# Side-chain changes in a minibinder against RteC

The target was the RteC protein from Prevotellaceae, or possibly one domain of it.

Target sequence: MSNKRDLKRTINYICSDLFAECIAASLYSGEPDQENVKALLASILNIHTNYICRISHPEPGVEKKLYFKNLIKNFNKDVSEVIDQINAMQ

Starting binder sequence: SAVRRAVREVIEEAEELGFDDAEIREVLQYIQEEVDELLASGELSEEAVVRAIREFLESLREQYQQ

Backbone model:
Amino acid sequence: MSNKRDLKRTINYICSDLFAECIAASLYSGEPDQENVKALLASILNIHTNYICRISHPEPGVEKKLYFKNLIKNFNKDVSEVIDQINAMQ
Amino acid sequence: SAVRRAVREVIEEAEELGFDDAEIREVLQYIQEEVDELLASGELSEEAVVRAIREFLESLREQYQQ
């Protein structure tokens, strides 16, 4: 794993891409469910805030390699779930 | 897409300007707020979103003149 800064940058870009994909999906649906779009954007922002915080404040008592391995695994899972929700909007 | 490119350009500019974690979150929140406003007003379109994001990008560049 590269340093924390590189990981944060990756999370910034992935979350921004999810924002853009959510917005694009709402434009293609014709009559977007406004509350669903708002909820998805809020979800992405919460994912961003949560994982940035976990990178900045690693949990004491957990070996660092394992901590960041699990963090990346969990982030990828949350991203996949958001992608599924964006696709369901279309 | 134009939306993806616009969002990516803002985040790239913020990263190059050295924005910290809270500042990046505020950029994302600003985009969220603009989209929410466009949805509420019935004005959500590719052009409106791209325009709002690009105006924000220009304001960042003016604020942090190089």

Every structure and binding outcome here was computed, and none was measured by experiment.

## 1. Asp21 to Gln and Leu39 to Arg

The binder mutations Asp21 to Gln and Leu39 to Arg were together predicted to be neutral for binding. In the binder's second helix, Asp21 had formed a salt bridge with target Lys8 and a hydrogen bond with Ser56. Uncharged Gln gave these up and hydrogen-bonded to target Asn12. Arg39 stayed against target Gln34 but lost leucine's backbone hydrogen bond there and its contact with Val37. New contacts elsewhere may have offset the losses. The starting design remained the running best.

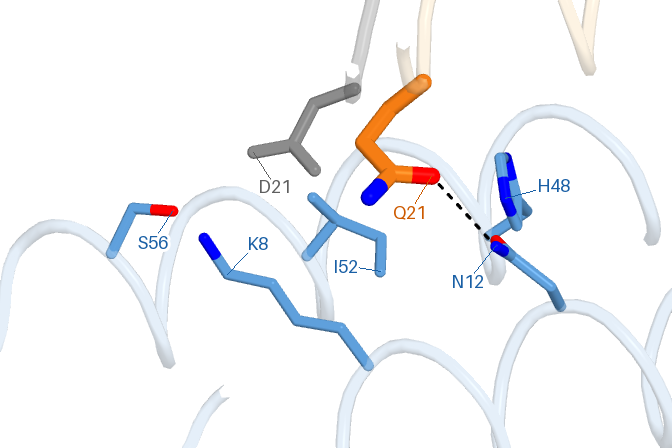
Binder Asp21 to Gln, with the old side chain in gray, the new one in orange, and target Lys8, Asn12, His48, Ile52 and Ser56 in blue. Only one of the repeated predictions is pictured each time, with dashes for its possible hydrogen bonds; the text counts only contacts that most of the models share.

## 2. Arg8 to Ile and Ile24 to Leu

The variant bearing Arg8 to Ile and Ile24 to Leu fell far below the running best in predicted binding. In the first helix, Ile8 replaced a salt bridge to target Asp17 with contacts to Tyr13 and Ser16, while binder Ile11 and Glu12 lost Tyr13. In the second, Leu24 hardly reached target Asn12, against which isoleucine had rested. Either mutation could have contributed, and both were dropped.

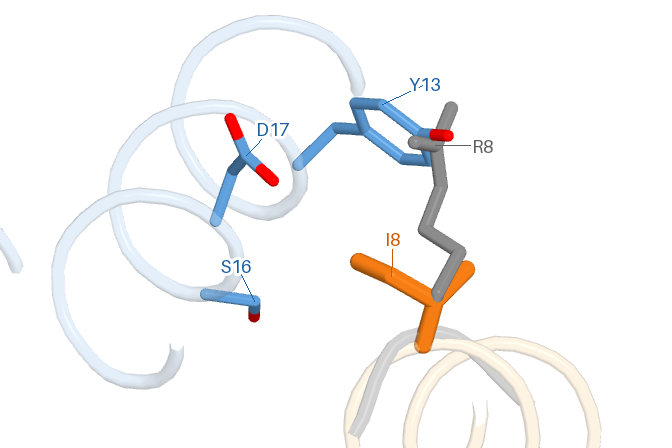
Binder Arg8 to Ile, with target Tyr13, Ser16 and Asp17.

## 3. Ile24 to Leu and Gln29 to Glu

Ile24 to Leu with Gln29 to Glu made the binder less sticky toward the target in the model. Glu29 lay against target Leu45 as glutamine had, but Leu24 again drew away from target Asn12, and binder Leu28 lost target Phe19. Leucine branches one carbon farther from the backbone than isoleucine, which may have made it a poorer fit. Neither mutation was kept.

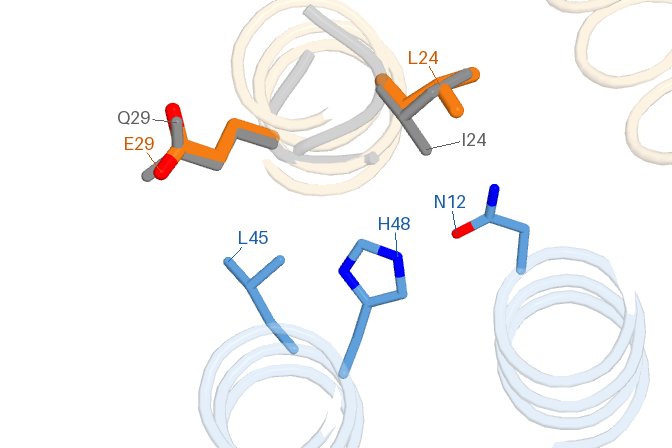
Binder Ile24 to Leu and Gln29 to Glu, with target Asn12, Leu45 and His48.

## 4. Arg8 to Trp and Leu28 to Ala

The computed effect of Arg8 to Trp with Leu28 to Ala was severely detrimental. The binder could not be placed reliably, so its new contacts were unknown. Leu28, in the second helix, had nestled among target Ser16, Phe19, Leu45 and His48. Alanine would probably leave a cavity there, although bulky tryptophan at position 8 might also have interfered. The variant was discarded.

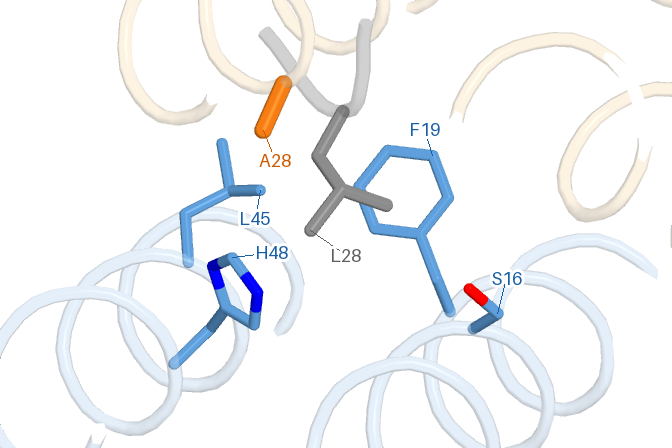
Binder Leu28 to Ala, with target Ser16, Phe19, Leu45 and His48.

## 5. Arg8 to Val

With Arg8 to Val alone, the binder was predicted to hold the target about as tightly as the running best. Valine lost the salt bridge to target Asp17 and leaned on Tyr13, while binder Arg4 switched from target Glu21 to Asp17. The Arg8 salt bridge thus seemed dispensable, perhaps because a neighbor could take it over. The running best was unchanged.

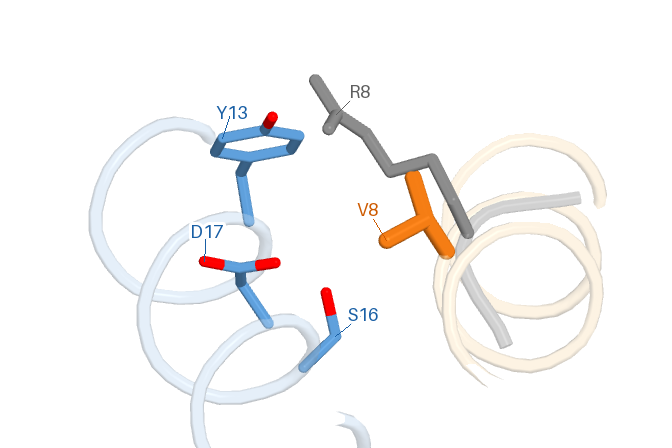
Binder Arg8 to Val, with target Tyr13, Ser16 and Asp17.

## 6. Ile24 to Val

In terms of predicted binding, Ile24 to Val was neither a gain nor a loss. Valine, though smaller, preserved the contact with target Asn12. Like isoleucine and unlike leucine, it branches at the beta carbon, suggesting that shape mattered more than size here. Ile24 was retained.

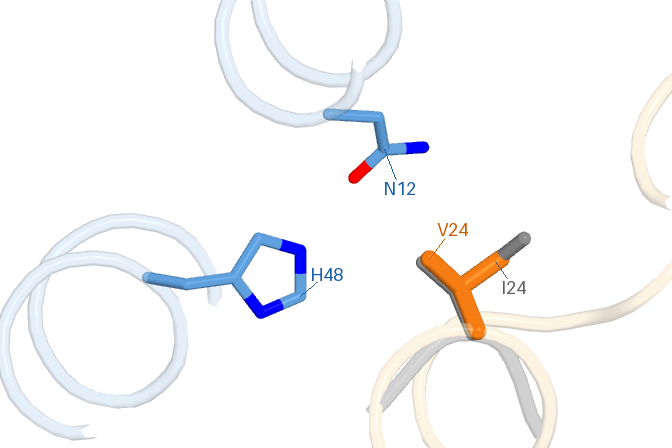
Binder Ile24 to Val, with target Asn12 and His48.

## 7. Leu28 to Lys

Leu28 to Lys amounted to a large downgrade in modelled binding. Lysine hydrogen-bonded to target Ser16 and the backbone of Asn12, but lost Phe19 and His48. The salt bridge from binder Glu15 to target Arg9 also disappeared. The new hydrogen bonds apparently could not repay the cost of putting a charge into a largely hydrophobic pocket, and the mutation was rejected.

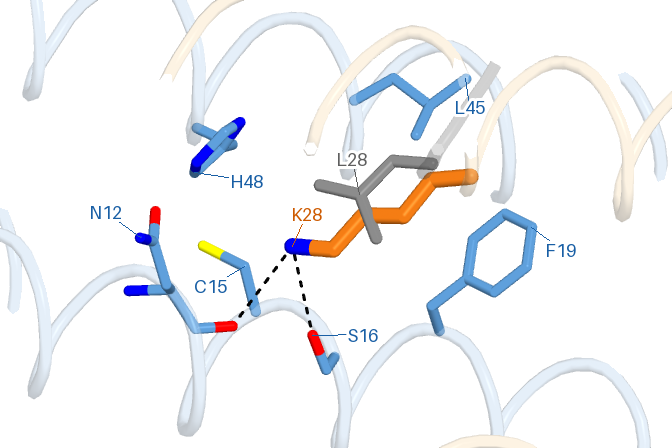
Binder Leu28 to Lys, with target Asn12, Cys15, Ser16, Phe19, Leu45 and His48.

## 8. Leu28 to Tyr and Val35 to Leu

The binder bearing Leu28 to Tyr and Val35 to Leu was predicted to underperform the running best. Tyrosine kept all of leucine's partners, reached target Cys15, and hydrogen-bonded to the backbone of Asn12 and Ser16. Farther along the helix, Leu35 met target Ile23 and Leu41 as valine had. These contacts did not readily explain the decline, though binder Ile24 lost target Asn12, and either larger side chain might have caused crowding. Neither was kept.

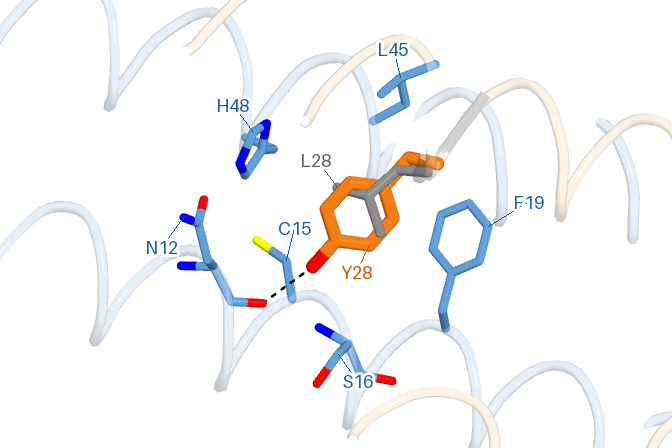
Binder Leu28 to Tyr, with target Asn12, Cys15, Ser16, Phe19, Leu45 and His48.

## 9. Ile11 to Leu and Val49 to Arg

Ile11 to Leu with Val49 to Arg left the binder far less sticky in the prediction, with no dependable bound arrangement. Ile11, in the first helix, had touched target Tyr13, and Val49, in the third, had touched target Ile23. A long, charged arginine plausibly suited that hydrophobic spot poorly, but its effect could not be separated from that of Leu11. Both were discarded.

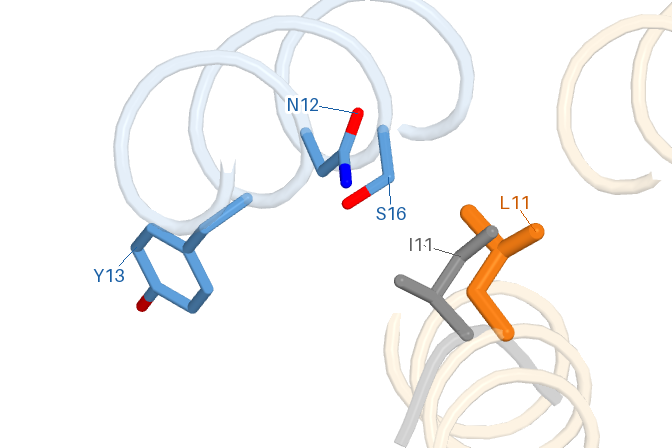
Binder Ile11 to Leu, with target Asn12, Tyr13 and Ser16.

## 10. Ile11 to Val and Leu28 to Lys

The predicted effect of Ile11 to Val with Leu28 to Lys was strongly detrimental. The shorter Val11 lost target Tyr13 and only grazed Asn12 and Ser16. Lys28 again hydrogen-bonded to target Ser16 while abandoning Phe19 and His48. Lysine alone had caused a large predicted loss, so this variant revealed little about valine. It was not carried forward.

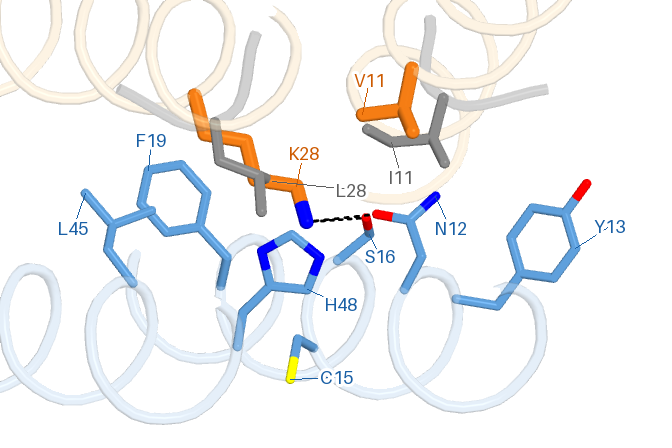
Binder Leu28 to Lys and Ile11 to Val, with target Asn12, Tyr13, Ser16, Phe19, Leu45 and His48.

## 11. Gln29 to Glu

With Gln29 to Glu alone, the binder was expected to bind much like the running best, which stayed in place. The two similarly shaped side chains both lay against target Leu45, and the added charge seemed tolerated. This pointed to Ile24 to Leu as the likely cause of the decline in variant 3.

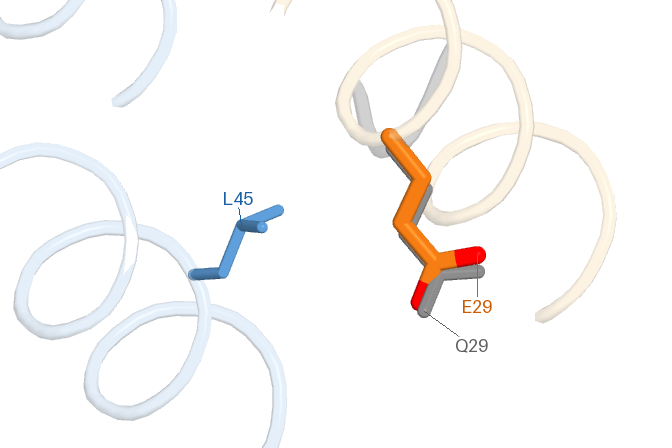
Binder Gln29 to Glu, with target Leu45.

## 12. Glu15 to Ser and Leu39 to Phe

In terms of computed binding, Glu15 to Ser with Leu39 to Phe was a step backward. In the first helix, serine was too short to reproduce glutamate's salt bridge to target Arg9 or its hydrogen bond to Asn12. Phe39 added target Pro32 to its neighbors Gln34 and Val37, but lost the backbone hydrogen bond to Gln34. The missing polar contacts may have outweighed the added surface. Neither mutation was isolated, and neither was kept.

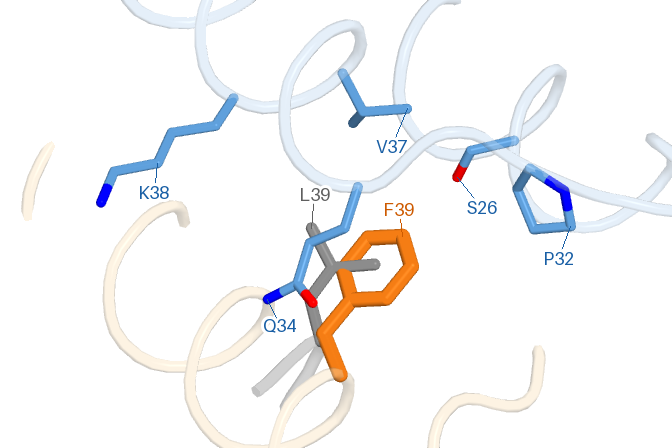
Binder Leu39 to Phe, with target Ser26, Pro32, Gln34, Val37 and Lys38.

## 13. Leu44 to Phe

Leu44 to Phe counted as an upgrade to predicted binding. From the loop between the binder's second and third helices, leucine had reached only target Leu27. Phenylalanine spread across target Ile23, Ser26, Leu27 and Pro32, and binder Glu46 also gained contact with Leu27. The broad ring probably covered a mostly nonpolar patch that leucine had left open. This variant became the running best.

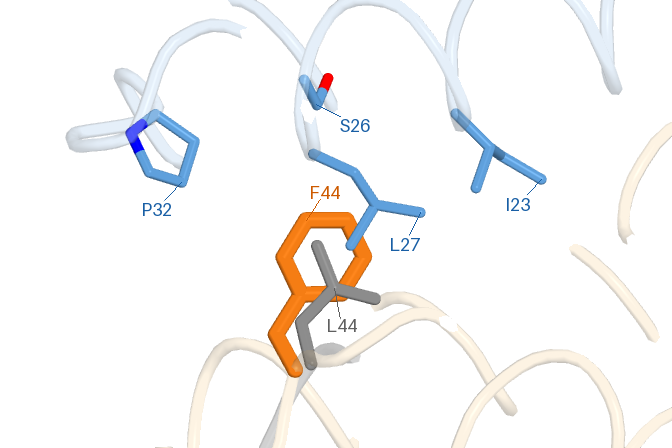
Binder Leu44 to Phe, with target Ile23, Ser26, Leu27 and Pro32.

## 14. Glu16 to Arg

The binder bearing Glu16 to Arg performed like the Phe44 running best in the prediction. Neither side chain at this first-helix position made lasting contact with the target, which probably explained why reversing the charge mattered so little. Glu16 was retained.

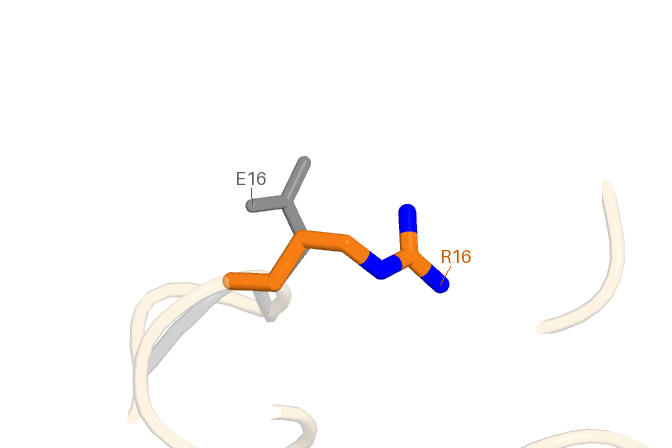
Binder Glu16 to Arg, with no target residue near enough to be drawn.

## 15. Leu28 to Ile and Phe44 to Tyr

Leu28 to Ile with Phe44 to Tyr made the modelled binder neither more nor less sticky. Ile28 lost target Ser16 but kept Phe19, Leu45 and His48. Tyr44 stayed against target Leu27 and Pro32 and hydrogen-bonded to Ser26, while losing Ile23. Each mutation preserved the general character of its position, which may explain the tolerance, although opposing effects could have cancelled. The running best did not change.

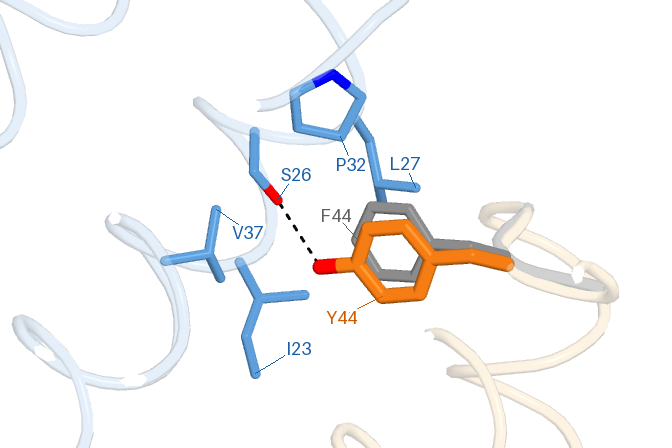
Binder Phe44 to Tyr, with target Ile23, Ser26, Leu27, Pro32 and Val37.

## 16. Ile11 to Met and Asp36 to Glu

The predicted effect of Ile11 to Met with Asp36 to Glu was favorable. In the running best, Ile11 had touched target Tyr13 and Ser16, and the longer, flexible methionine reached Asn12 as well. Binder Glu15 shifted its hydrogen bond from target Asn12 to Tyr13. In the second helix, Glu36 lay against target Lys38 as aspartate had. Better filling by methionine was plausible, but neither mutation was tested alone. Both were carried forward.

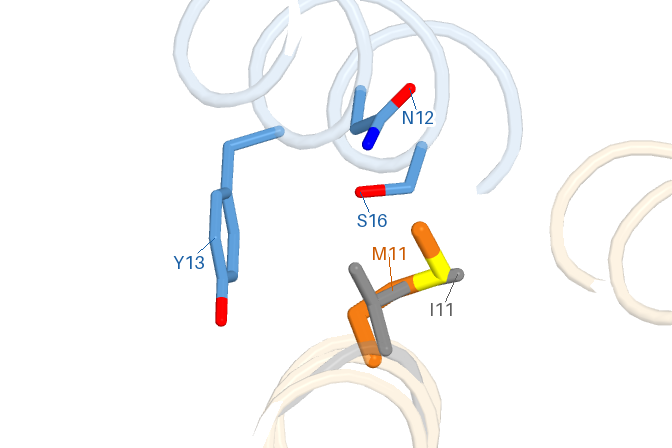
Binder Ile11 to Met, with target Asn12, Tyr13 and Ser16.

## What the predictions favored

The best design overall combined Ile11 to Met, Asp36 to Glu and Leu44 to Phe. It had a confidently modelled interface and was predicted to bind better than the starting design.

Final binder sequence: SAVRRAVREVMEEAEELGFDDAEIREVLQYIQEEVEELLASGEFSEEAVVRAIREFLESLREQYQQ

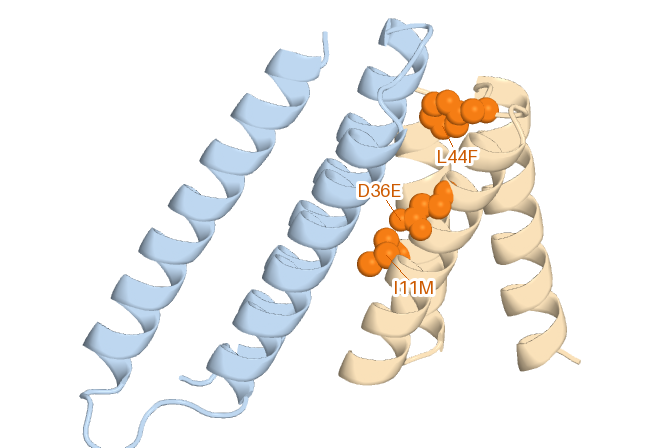
The final complex, with the target in pale blue, the binder in pale orange, and side chains that differ from the start as orange spheres.

The predictions favored a medium-sized aliphatic residue at binder position 28, against target Phe19, Leu45 and His48, and an aromatic ring at position 44, over target Leu27 and Pro32. Position 24 suited beta-branched Ile or Val beside target Asn12, and Met11 was favored in combination with Glu36. Binder Val3, Val7, Ile31, Val35 and Val49 completed the nonpolar face along target Phe19, Ala20 and Ile23. At the rim, acidic residues faced target Arg9, Lys8 and Lys38, and Glu15 seemed worth keeping. Positions 8, 16 and 29 each tolerated a change of charge.

The clearest things to avoid were lysine at position 28 and, by inference, leucine at 24. Ala or Tyr at 28, Arg at 49 and Ser at 15 were suspect, though each was seen only alongside another mutation. Overall, the predictions favored well-fitted hydrophobic coverage of this target over extra hydrogen bonds in its central pocket.